The target is a DUF1266 domain-containing protein from Streptococcus.

Target sequence: MKDIRSGEANIDDQAVYDDIVHNLIAHYQYTDVELGKIQTLKAWNYDRLVNLLRYAYVAKYISEQEMWTAIDQAIVGAKRHYHNWRQYFAAVLLGRSLGWGGDFESNRIVAMKLLNNPNSIYKQYPF

Starting binder sequence: DLREIFEDFDIGFDSRKDIVRLFKFLFRKVGEGKRKKLIKAFKKYFPPEEFDEIMEEVLEDEDDE

All structures and binding changes here were predicted by computer, not measured in the lab.

## Step 1

The binder received F6M, S15P, R16F and V30A. F6 had rested against target A70 and V30 against target Y61, while helix 2 residues S15 and R16 only grazed the area around target N45. For this binder, the set was predicted to help binding, and it became the reference.

P15 settled against target N45 and Y46, F16 met target M1 and N45, and binder G12 gained a backbone hydrogen bond to target Y46. A30 kept its contact, while M6 only brushed target Q73. A closer fit at the start of helix 2 probably helped, though no mutation was isolated.

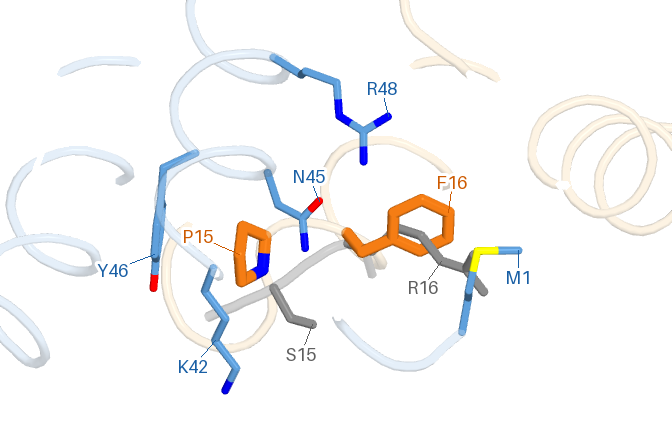
S15P and R16F near target M1, N45 and Y46, with old side chains gray, new ones orange and target residues blue. Dashes in these pictures mark polar contacts in a single prediction; the text follows the consensus of the predictions, so the two can differ.

## Step 2

L38E and F42L changed helix 3, where L38 had touched target Y61 and F42 target L52. With these adopted, the target was predicted to be held more weakly, so the reference stayed.

E38 hydrogen-bonded to target Y55 and Y61, and L42 traded target L52 for Y55. The new bonds may not have repaid the cost of partly burying a charge and losing an aromatic ring.

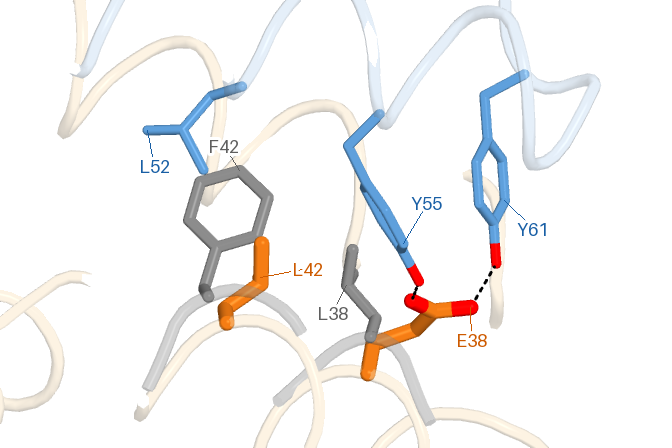
L38E and F42L with target L52, Y55 and Y61.

## Step 3

Next came F9W, L26T, K29P and A41L. F9 had no lasting contact, L26 lay against target A56 and Y61, K29 hydrogen-bonded to that tyrosine's backbone, and A41 touched target Y55. Once they were introduced, the design became a far weaker binder in the prediction and was dropped.

No reliable bound structure emerged. Proline within helix 2 and a smaller, polar residue at 26 were plausible causes.

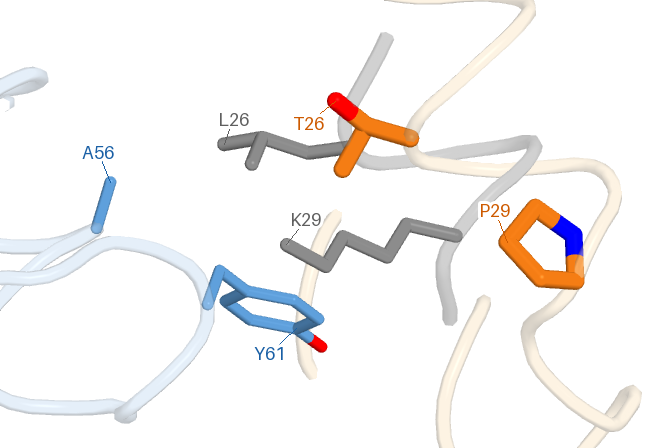
L26T and K29P laid onto the reference pose, with target A56 and Y61.

## Step 4

D1N, L2Q, F46Y and P47I altered two binder loops. D1 and L2 had been near target E66, F46 touched target R48 and L52, and P47 sat against target W44, G99 and W100. Predicted affinity fell sharply, and the set was rejected.

Q2 still touched target E66, but Y46 lost target L52 and I47 lost both tryptophans. These missing hydrophobic contacts probably mattered.

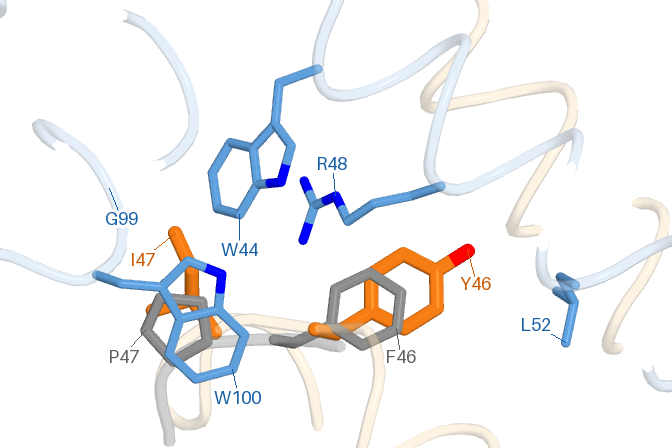
P47I and F46Y with target W44, R48, L52, G99 and W100.

## Step 5

P15F and I19K replaced helix 2 residues that together covered target N45, Y46, R48 and L49. The predicted effect was much weaker binding, and neither was kept.

The model could not place the binder reliably. Lysine probably suited the site beside target L49 and positively charged R48 poorly, and phenylalanine may have been too bulky at 15.

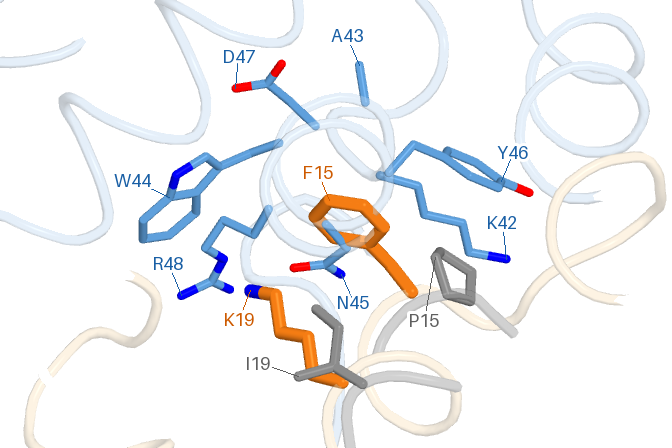
P15F and I19K laid onto the reference pose, with target N45, Y46 and R48.

## Step 6

P48A and E50L lay in helix 4, where P48 had grazed target W100 and E50 formed a salt bridge with target R48. The pair was predicted to hinder binding severely and was discarded.

Neither new residue held a contact, and binder F46 and P47 each lost one. Removing the salt bridge probably contributed, although the proline may also have shaped the adjoining loop.

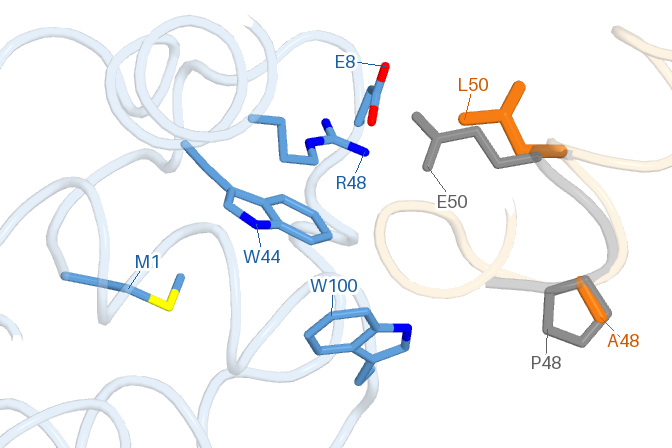
E50L and P48A with target W44, R48 and W100.

## Step 7

This step combined D1S, I11K, D18V and Y45F. D1 had skimmed target E66, I11 touched target A70 and Q73, D18 touched target L49, and Y45 lay along target R48, N51 and L52. The target was predicted to be held about equally tightly, leaving the reference unchanged.

V18 kept its contact, and F45 retained the backbone hydrogen bond to target R48, suggesting the hydroxyl was dispensable. K11 disengaged while binder F9 reached target Y46 and L49, so gains and losses may have cancelled.

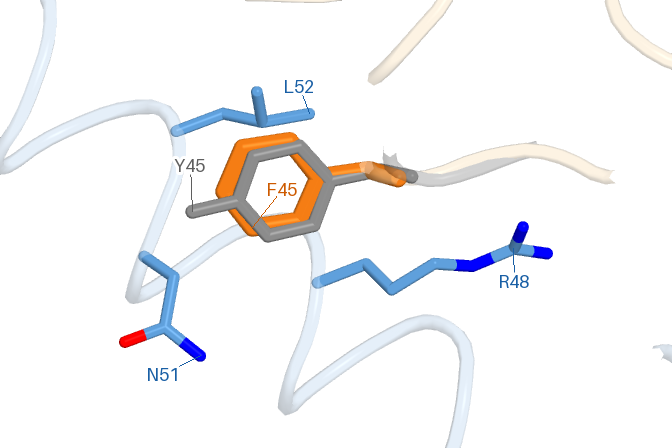
Y45F with target R48, N51 and L52.

## Step 8

The mutations were I11T, P15K, I19T and K44I. I11 had met target A70 and Q73, P15 and I19 covered the target's N45 to L49 stretch, and K44 brushed target W100. The design was predicted to become a much weaker binder and was set aside.

Its placement was uncertain. Making three nonpolar contact residues polar probably stripped away too much hydrophobic surface.

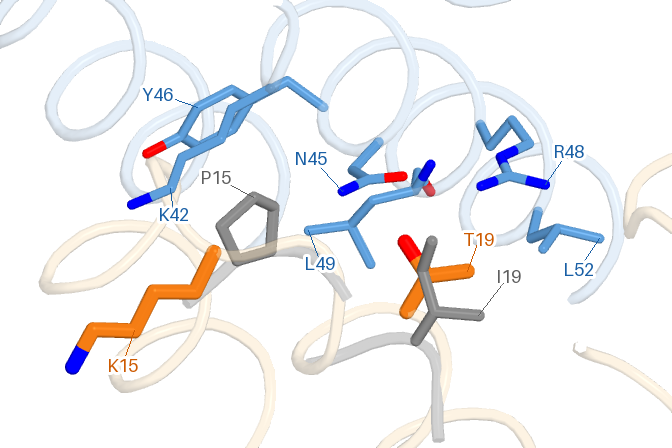
P15K and I19T laid onto the reference pose, with target N45, Y46, R48 and L49.

## Step 9

P15L and F46W enlarged the residues facing target N45 and Y46, and target R48 and L52, respectively. Computed affinity dropped steeply, so the reference stood.

The binder shifted. L15 lost target Y46, W46 lost target L52, and binder G12 gave up its hydrogen bond. Both sites may have been too snug for larger side chains.

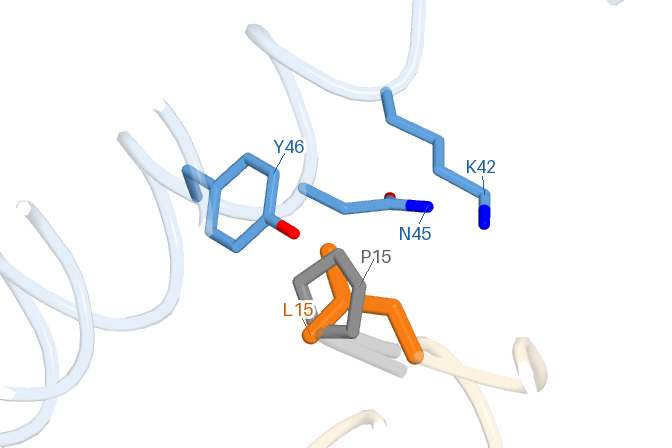
P15L with target K42, N45 and Y46.

## Step 10

I19F and F46E flanked target R48, with I19 also touching target N45 and L49, and F46 target L52. The expected effect was far weaker binding, and both were dropped.

E46 formed a salt bridge with target R48, but neither it nor binder Y45 now reached target L52. F19 exchanged target N45 for L52. The added charge pair apparently could not compensate for the disturbed hydrophobic fit.

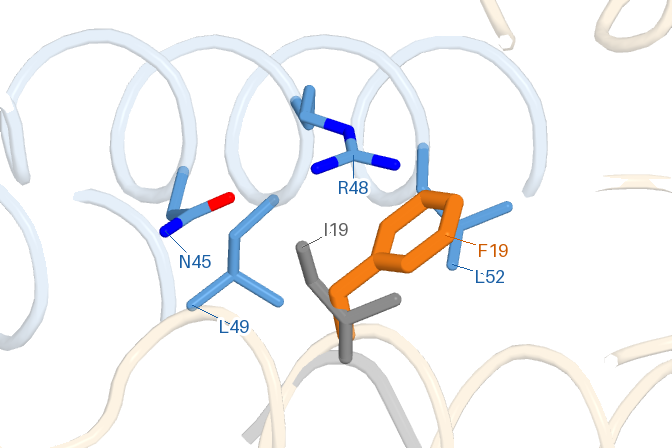
I19F with target N45, R48, L49 and L52.

## Step 11

I11H, P15R, D18K and L38W came together. The old residues had touched, in order, target A70 and Q73, N45 and Y46, L49, and Y61. The set was predicted to hinder binding greatly and was not retained.

No dependable complex was modelled. Long, charged residues at 15 and 18 or crowding at 38 could have been responsible.

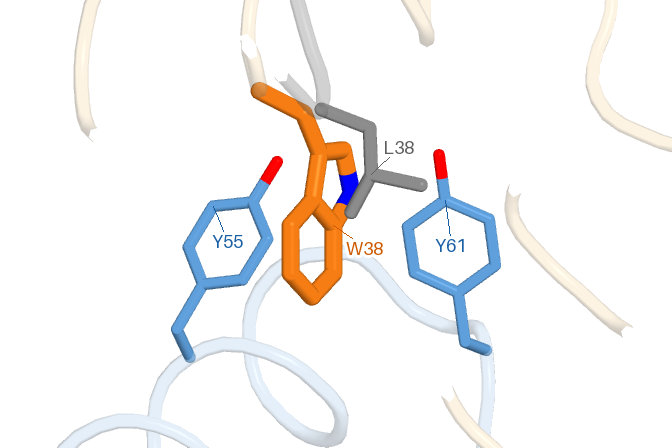
L38W laid onto the reference pose, with target Y55 and Y61.

## Step 12

D18V and L38V changed helix 2 beside target L49 and helix 3 beside target Y61. With both adopted, the target was predicted to be held more tightly, and this design became the reference.

Both valines kept those contacts, while binder L26 gained target Y55 and binder M6 engaged target Q73. Valine probably suited the neighbouring leucine better than aspartate had. However, D18V had also been in the neutral step 7, so credit remained with the pair.

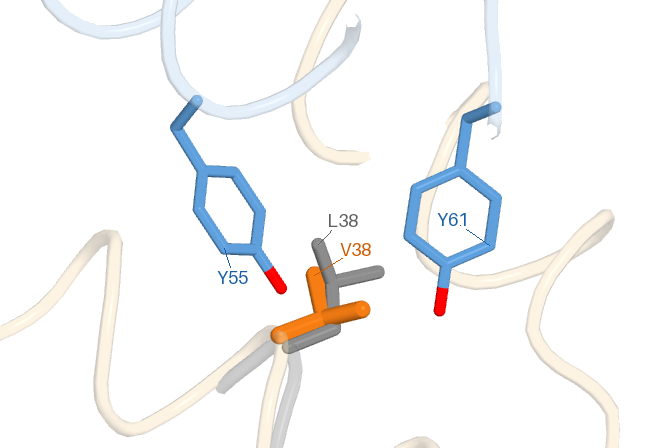
L38V with target Y55 and Y61.

## Step 13

D1S and L2F altered the binder's N-terminus, where D1 had no stable contact and L2 touched target I62 and E66. The design became neither a tighter nor a weaker binder in the prediction, and the reference stayed.

F2 additionally reached target L53 and A70. The contacts did not explain why this brought no gain.

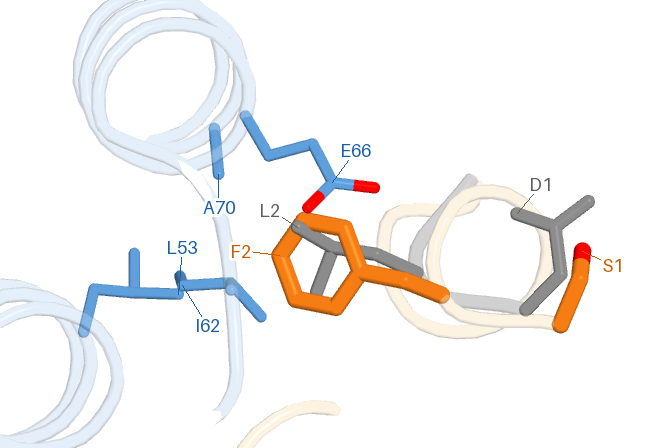
L2F and D1S with target L53, I62, E66 and A70.

## Step 14

F9L and F27L replaced residues in helices 1 and 2 that had no persistent target contact. Predicted affinity held roughly steady, and neither was carried forward.

L9 touched target A74 and made a backbone hydrogen bond to target R80, while L27 stayed clear. Helix 1 may simply have found a comparable arrangement.

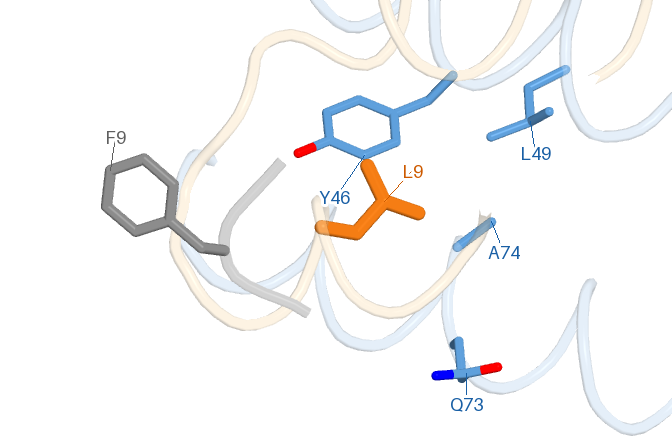
F9L with target Y46, L49, Q73 and A74, the old binder laid onto the new pose.

## Step 15

G12E, L26M, V38T and P47G followed. G12 had made backbone hydrogen bonds to target Y46 and H81, L26 and V38 shared target Y61, and P47 met target W44, G99 and W100. The computed effect was weaker binding, so the set was rejected.

E12 added a salt bridge with target R80, M26 preserved the leucine's contacts, and T38 hydrogen-bonded to target Y61. G47 only grazed target W100, a loss that may have outweighed the polar gains.

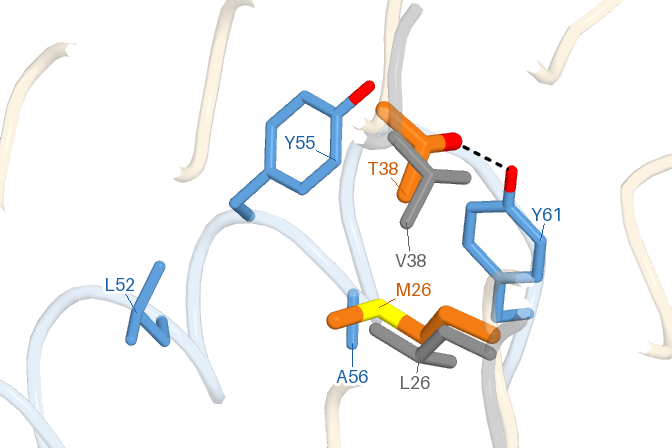
L26M and V38T with target Y55, A56 and Y61.

## Step 16

I19F was paired with E49F. I19 had sat against target N45, R48 and L49, while E49 in helix 4 had no regular contact. The pair was predicted to hinder binding strongly and was discarded.

F19 again exchanged target N45 for L52, and F49 stayed off the interface. Together with step 10, this suggested that a ring fitted poorly at 19, although I19F was never tested alone.

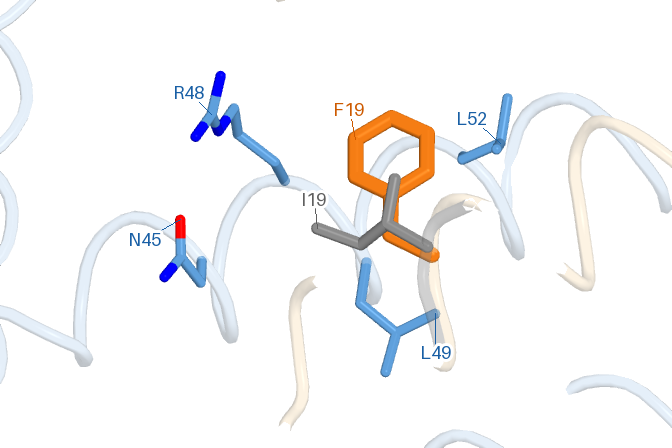
I19F with target N45, R48, L49 and L52.

## Step 17

F9L was combined with K44P. F9 had lacked a lasting contact, and K44 in helix 3 skimmed target W100. The target was expected to be held about as tightly as before, so the reference remained.

L9 again met target A74 and R80, and P44 still only brushed target W100. Both positions seemed peripheral.

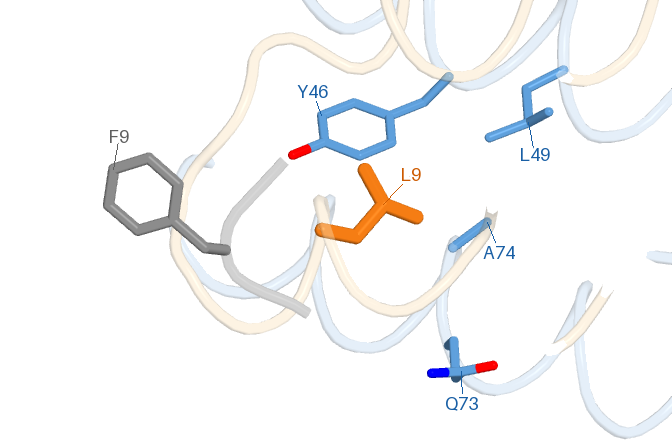
F9L with target Y46, L49, Q73 and A74, the old binder laid onto the new pose.

## What the predictions favored

The best design came from step 12 and carried F6M, S15P, R16F, D18V, V30A and L38V. It was predicted to bind better than the start, with a confidently modelled interface.

Final binder sequence: DLREIMEDFDIGFDPFKVIVRLFKFLFRKAGEGKRKKVIKAFKKYFPPEEFDEIMEEVLEDEDDE

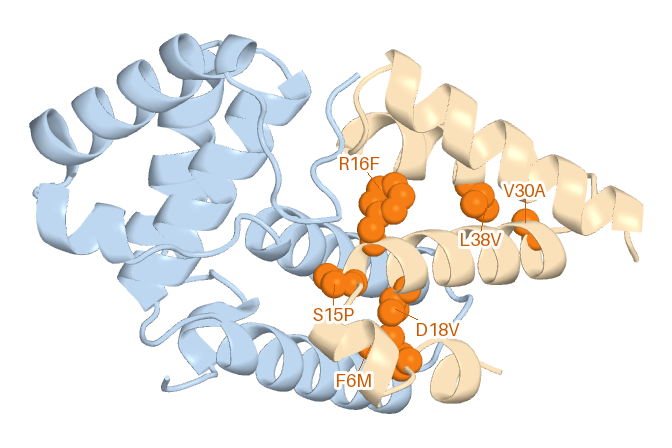
The final complex, with the target pale blue, the binder pale orange and side chains differing from the start as orange spheres.

The predictions favored a closely fitted, nonpolar face on binder helix 2: proline at 15 against target N45 and Y46, valine at 18 and isoleucine at 19 over target L49, and leucines at 22 and 26 along target L52, L53, Y55, A56 and Y61. Small nonpolar residues at binder 30 and 38 suited target Y61.

Around target R48 and L52, they favored aromatic residues at binder 42, 45 and 46, specifically phenylalanine at 46, with binder E50 supplying the salt bridge. Binder P47 was worth keeping against target W44 and W100.

Since mutations always came in groups, these preferences were inferences. The patterns to avoid were bulkier or polar residues at binder 15 and 19, proline in the middle of helix 2, and trading hydrophobic contacts for new hydrogen bonds or salt bridges.